The target is thiol peroxidase from Vaginella massiliensis.

Target sequence: MEEMEQPIDVQITFKGEEVRTKGIFTRVGAFAHDFSLPDSNGKMISLSDFKGKKVVLNIFPKINTPVCAASVRKFNEEATKLTDTVVINISKDSQEEIANFCAAEGIDNVYTLSAANDNDFELNYGVGITTEPLEGLFARVVIVLNRRHEIFHQEVVPKIEQEPDYEKALAVLKEIE

Starting minibinder: QRFLFPRNLSEEFLLFLAREAFREEPNLTFEDFMEYIRGISGAEQRALARKAYEIARRENEAARRAAQ

Computed backbone of the complex, before any changes:
């Protein structure tokens, strides 16, 4: 079995307490699993709809919390500067919660999708939290895909209450064409 | 270190890794690169890795000369 070492043994915490997840985190160098999830209007958006474009997946616990909201605003702003790139926010928030947040915050340069009624995404991406108090929500994960949707960068944020490393994700995007 | 990468890596991804490896270790040898990406095997994967390594090495040399 040929493999390359990566930091996948990241211990996840929330306010100092251990967080456990279910499924298997994706691997850098693998192709991303397809998914089909509704946007705020119920339109099903699939990852495969964006073949030929680079993708940022911004995965987080709950959109209406300070760090999640900051990440969504940051990537919404950055999306206006990126070429042939789409940003997709994914959380367990309902379609209504997403619609209200995006309308209130002027989030209109990115896709924001609800996994509230989907189990396949969280298992395929390994992001579903199994421990209290965040059980049923997602870990904070940022993934960068090339145009063939191979994974070139994955950050599993070890302290869920902290923002992801935006500079690293953006640097990877600039390097891949 | 445990193996996280798939068995077969694309040429584009190998080149990306080689460039990253040279940024961390400008004097990287091919055997150092193979250790960096340990876990891949087979003659085809090794040939692709060598191709990526040589491209990145030449880029690294050119960049170092330009910085002189």

All structures and binding effects described here are computed predictions, and none has been measured.

The first variant pairs R2→Y with I37→V in the binder's loops. R2 only grazes the target's M4, and I37 has no lasting contact. The pair is predicted to be affinity-neutral, so the starting design remains the baseline. Neither new side chain settles against the target, and the binder's L4 loses a backbone hydrogen bond to target R27 at no apparent cost.

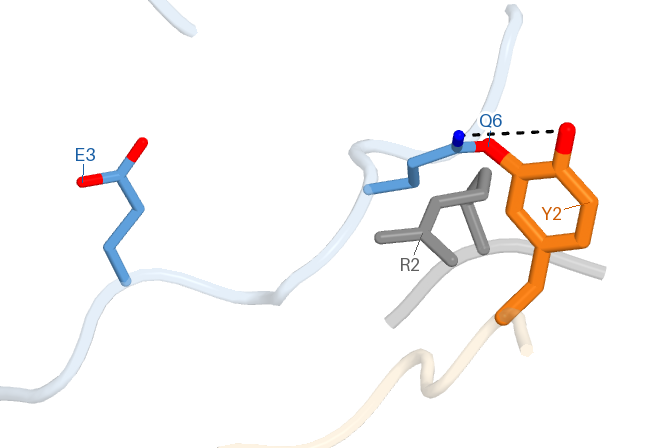
R2→Y near target E3 and Q6, with the old side chain in gray, the new one in orange and target residues in blue. Each close-up shows one of several predicted models, with close polar atoms joined by dashes; some don't hold up in repeat predictions, and the text doesn't count them.

Next come F16→I and R19→Y in the binder's first helix. F16 rests against the target's F152, V172, E175 and I176, while R19 brushes E175. This variant is predicted to bind far worse and is set aside. It has no reliable modelled position on the target. A short, branched isoleucine may be unable to cover that largely hydrophobic patch as a phenyl ring does, though R19→Y could share the blame.

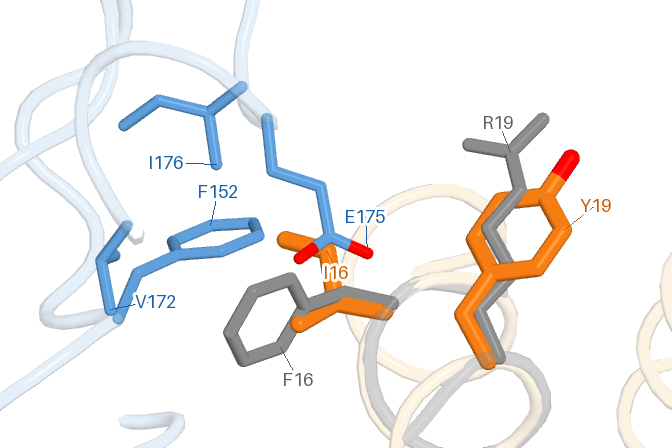
F16→I and R19→Y laid onto the baseline pose, with target F152, V172, E175 and I176.

Another variant combines F5→Y, E20→R, G39→K and S41→L. The binder's F5 lies against target V28 and makes a backbone hydrogen bond to R27, and its E20 forms a salt bridge with target K168. G39 and S41 make no regular contact. After these substitutions, predicted affinity is far lower, and the baseline stands. The binding mode becomes uncertain. Arginine facing a lysine and the loss of a flexible loop glycine are both plausible causes.

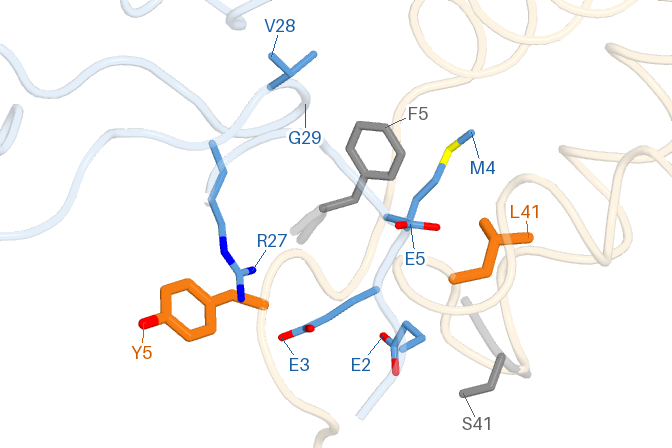
F5→Y and S41→L laid onto the baseline pose, with target residues E2 to E5 and R27 to G29.

L17→R and R23→Y return to the first helix, where L17 is clear of the target and R23 forms a salt bridge with target E175. The change is predicted to reduce affinity and is not kept. R17 only skims target M4, Y23 finds no partner, and the binder's F5 trades its hydrogen bond to R27 for side-chain packing. Losing the charge pair with E175 is a likely contributor.

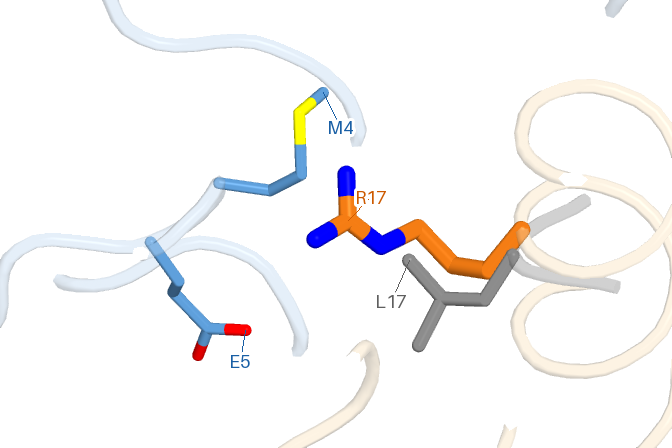
L17→R beside target M4 and E5.

Y36→F and I37→A alter the end of the binder's second helix and the following loop, where neither residue holds on to the target. The variant is predicted to bind about as well, leaving the baseline unchanged. The replacements also stay out of contact, which suggests that this pose has little use for the tyrosine hydroxyl or the isoleucine's bulk.

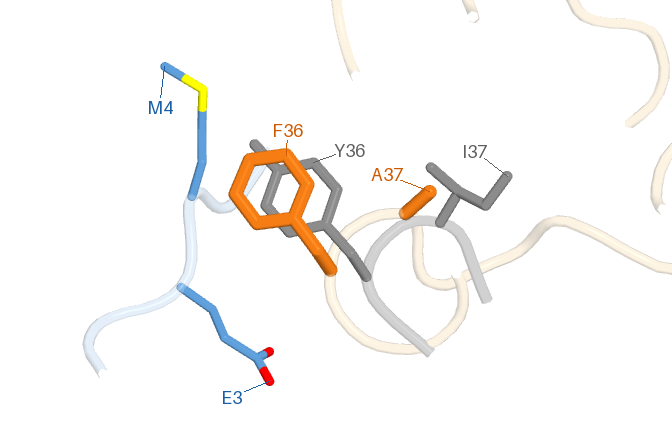
Y36→F and I37→A near target E3 and M4.

R19→A, made alone, trims a binder arginine that lightly touches target E175. Predicted affinity is lower, and R19 stays. The alanine does not reach the target, and a new backbone hydrogen bond between binder R2 and target I8 fails to compensate. Even a loosely placed positive charge may be useful near this acidic residue.

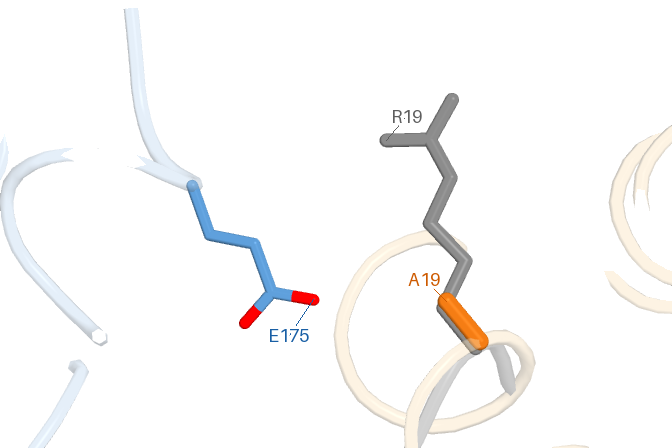
R19→A beside target E175.

F3→Y, F5→Y and P6→Y put tyrosines into the binder's opening loop, alongside S41→E farther along the chain. F3 grazes target E5 and R27, F5 engages R27 and V28, P6 sits against G29 and A30, and S41 has no partner. The set is predicted to reduce affinity and is dropped. Y6 keeps the proline's contacts, but Y5 leaves R27 and V28 for E5, while Y3 and E41 hold nothing. Without proline's rigidity, the loop may be less well arranged for the target.

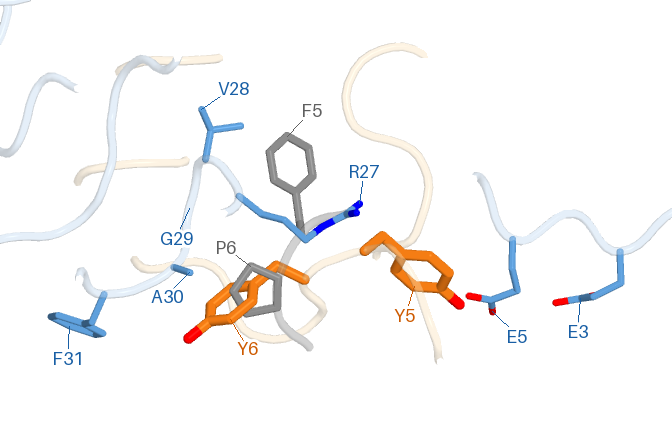
P6→Y and F5→Y with target E3, E5 and R27 to F31.

E24→K and Y53→F fall in the binder's first and third helices, at positions with no sustained target contact. This variant is predicted to bind better and becomes the baseline. The contacts do not explain why: neither new residue engages the target, and both the L4 hydrogen bond to target R27 and the E12 salt bridge to target R148 disappear. Swapping a negative charge for a positive one might suit this acidic target, but the two substitutions are not tested separately.

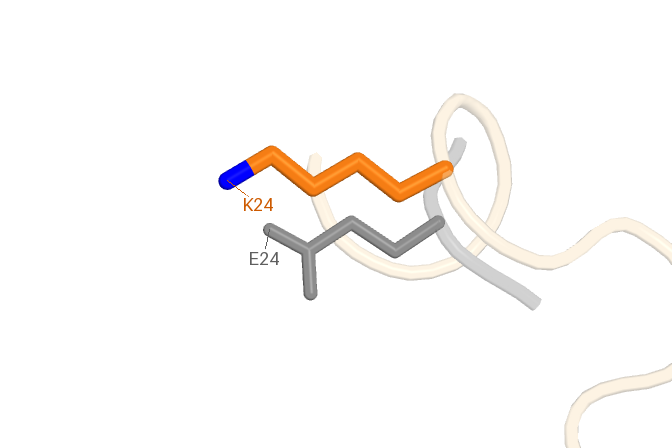
E24→K, with no target residue close enough to be drawn.

R2→Q comes with E12→L. The binder's R2 brushes target M4, E5 and Q6. Its E12, in the first helix, hydrogen-bonds to target N146 and lies against F152, close to the like-charged E150. After the pair, predicted affinity is lower, so neither is kept. Q2 drifts out of contact, and L12 makes only glancing contact with the surrounding target residues. The hydrogen bond that leucine cannot form may be worth more than relief from charge repulsion.

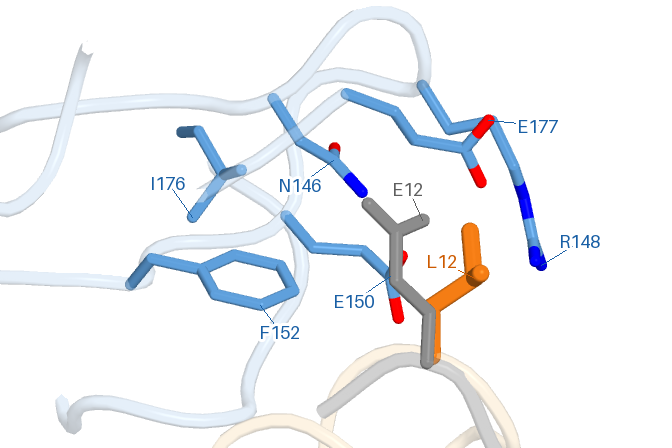
E12→L among target N146, R148, E150, F152, I176 and E177.

Q1→E, L9→S, S10→F and R23→Y are made together. The binder's Q1 skims target P7, L9 rests on G29, S10 hydrogen-bonds to E150, and R23 pairs with E175. The combination is predicted to reduce affinity sharply and is discarded. No dependable pose emerges. Making position 9 polar and position 10 bulky and hydrophobic probably mismatches both with their partners, and the salt bridge is forfeited too.

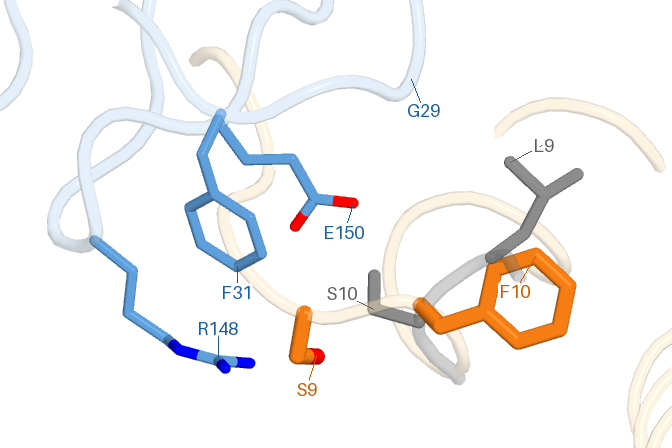
S10→F and L9→S laid onto the baseline pose, with target G29, F31, R148 and E150.

The next variant carries F5→Y, R7→Q, L9→F and E20→Q. In the baseline, binder F5 engages target R27 and V28, R7 has no steady partner, L9 rests on G29, and E20 pairs with K168. It is predicted to bind better, and all four substitutions enter the baseline.

The binder shifts on the target. Y5 keeps the backbone hydrogen bond to R27, Q7 both hydrogen-bonds to R27 and lies against it, and F9 covers G29. Binder Q20 gives up the salt bridge, and P6 leaves target G29 and A30. Meanwhile the binder's F13, L28 and Y36 pick up the target's M4, M1 and E3, respectively. A neutral glutamine should approach R27 more easily than another arginine, though no single substitution can be credited.

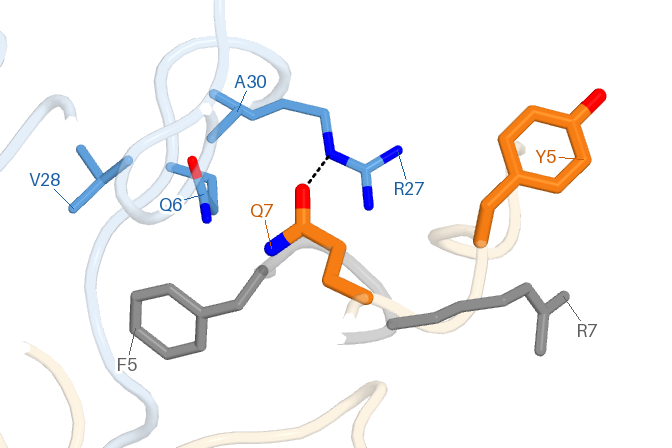
F5→Y and R7→Q, with the old binder laid onto the new pose, beside target Q6, R27, V28 and A30.

L4→E, F13→Y, F16→I and K24→M follow. The binder's L4 brushes target R27, F13 nestles among M4, V28, G29 and F152, and F16 covers F152, V172, E175 and I176. K24 now forms a salt bridge with target E2. After these substitutions, predicted affinity is far lower, and the baseline holds. The variant cannot be placed with any certainty. A hydroxyl in F13's hydrophobic site may be costly, and F16→I again accompanies a large loss, though never on its own.

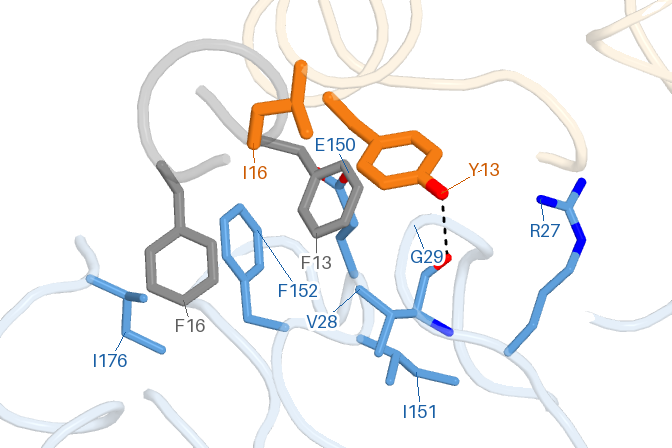
F13→Y and F16→I with target R27 to G29, E150 to F152 and I176.

Y5→D, F13→W, R23→N and Y36→F each alter an interface residue. Binder Y5 hydrogen-bonds to target R27 through the backbone, F13 fills its hydrophobic site, and R23 pairs with E175. Y36 now lies against target M1, E3 and M4, with a backbone-to-backbone hydrogen bond to M4. The set is predicted to reduce affinity greatly and is not adopted. Its pose is unresolved. Tryptophan may be too large for position 13, and asparagine cannot make a salt bridge, but the individual costs are unknown.

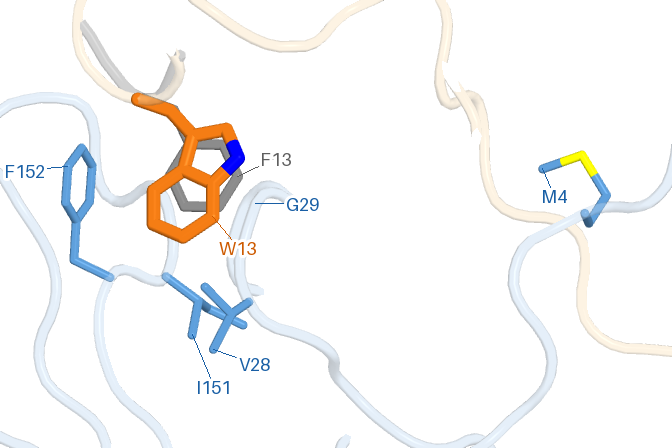
F13→W among target M4, V28, G29, I151 and F152.

E35→Q removes a charge from the binder's second helix, where the glutamate just reaches target E3. The variant is predicted to bind better and becomes the baseline. Q35 touches E3 just as lightly, so the likely benefit is less repulsion between acidic side chains. Elsewhere, binder Q7 gains a hydrogen bond to the backbone of target G29, and R38 takes over from I37 in packing against target M4.

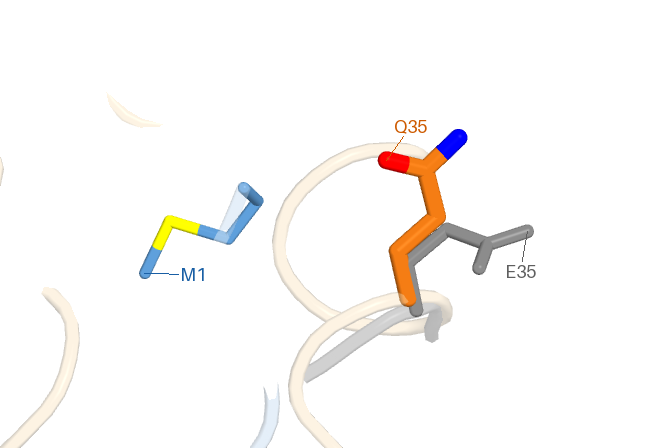
E35→Q near target M1.

Q7→R and F9→L restore two of the binder's starting residues. Q7 hydrogen-bonds to target R27 and the G29 backbone, and F9 lies over G29. After the reversal, predicted affinity is far lower, so Q7 and F9 stay. L9 still reaches G29, but R7 finds no partner and the binder shifts. Its P6 returns to target G29 and A30, while F13 loses target M4, Y36 loses its hydrogen bond to M4, and R38 stops packing against E3. One or both of Q7 and F9 probably hold the binder where it can grip the target's N-terminus.

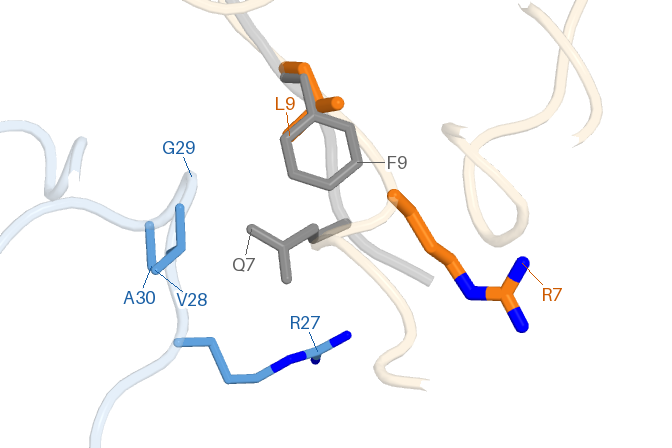
Q7→R and F9→L with target R27, V28, G29 and A30.

I37→A is now tried alone, at a binder loop position that only grazes target M4. It is predicted to reduce affinity sharply, and I37 is retained. Alanine still brushes M4, but the pose moves: binder Q7 loses its hydrogen bonds to target R27 and G29, and R2 comes off target I8. The same substitution was tolerated alongside Y36→F in the starting design. Isoleucine may support the local structure, which would matter more now that this region meets the target.

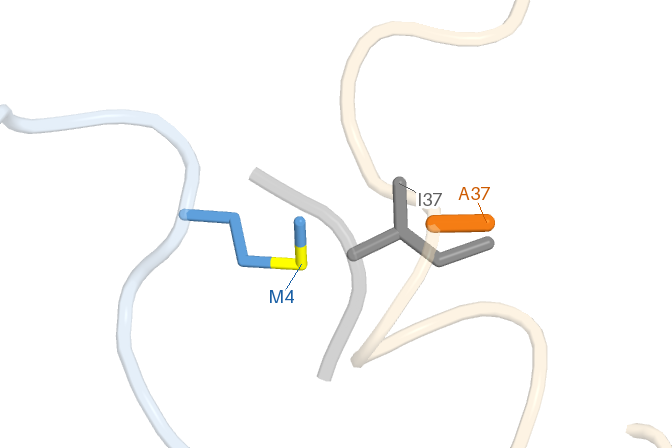
I37→A beside target M4.

F13→N places a small polar side chain in the binder's first helix, where phenylalanine meets target M4, V28, G29 and F152. The variant is predicted to bind far worse and is not kept. No convincing pose remains. Asparagine probably leaves the hydrophobic site unfilled, and this time no other substitution can account for the loss.

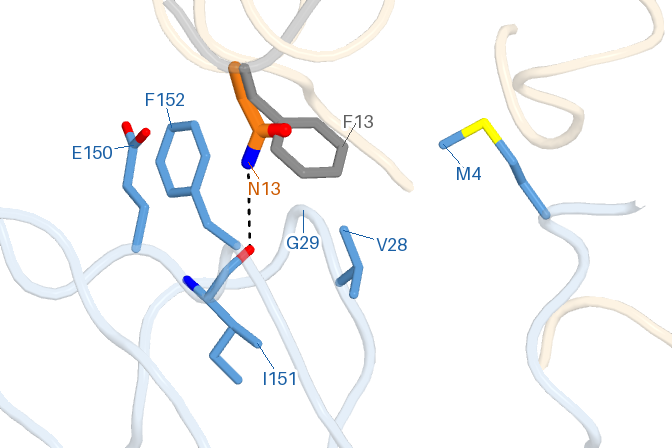
F13→N among target M4, V28, G29 and E150 to F152.

The best design overall is the E35→Q baseline, which also carries F5→Y, R7→Q, L9→F, E20→Q, E24→K and Y53→F. It is predicted to bind far better than the starting design, with a confidently modelled interface.

Final minibinder: QRFLYPQNFSEEFLLFLARQAFRKEPNLTFEDFMQYIRGISGAEQRALARKAFEIARRENEAARRAAQ

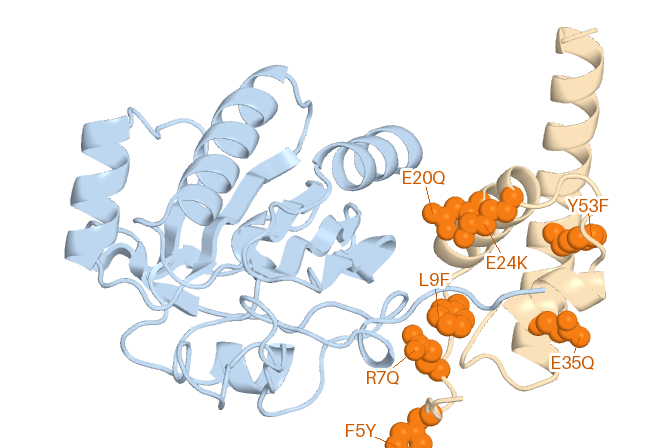
The final complex, with the target in pale blue, the binder in pale orange and side chains that differ from the start as orange spheres.

The predictions favor a binder with phenylalanines at positions 13 and 16, flanking the target's F152. F13 also covers target M4, V28 and G29, while F16 covers V172, E175 and I176. The evidence is firmest for F13, but every variant that replaces either ring fares much worse.

Around this center, the favored side chains match their neighbors. The binder's opening loop presents Y5 and a neutral, hydrogen-bonding Q7 to target R27, with F9 over G29. Binder S10 hydrogen-bonds to target E150, E12 engages N146 and R148, and arginines at 19 and 23 suit the area around E175. At the target's acidic N-terminus, binder L17 and Y36 pack against M4, L28 meets M1, and R38 forms salt bridges with E3 and D9.

The predictions argue against a negative charge at binder position 35, against polar or larger replacements for F13, and against giving up the polar contacts at 10, 12 and 23, although those last positions are only changed in combination. They also discourage trimming R19 or, in the final pose, I37, even though both seem to make so little contact with the target.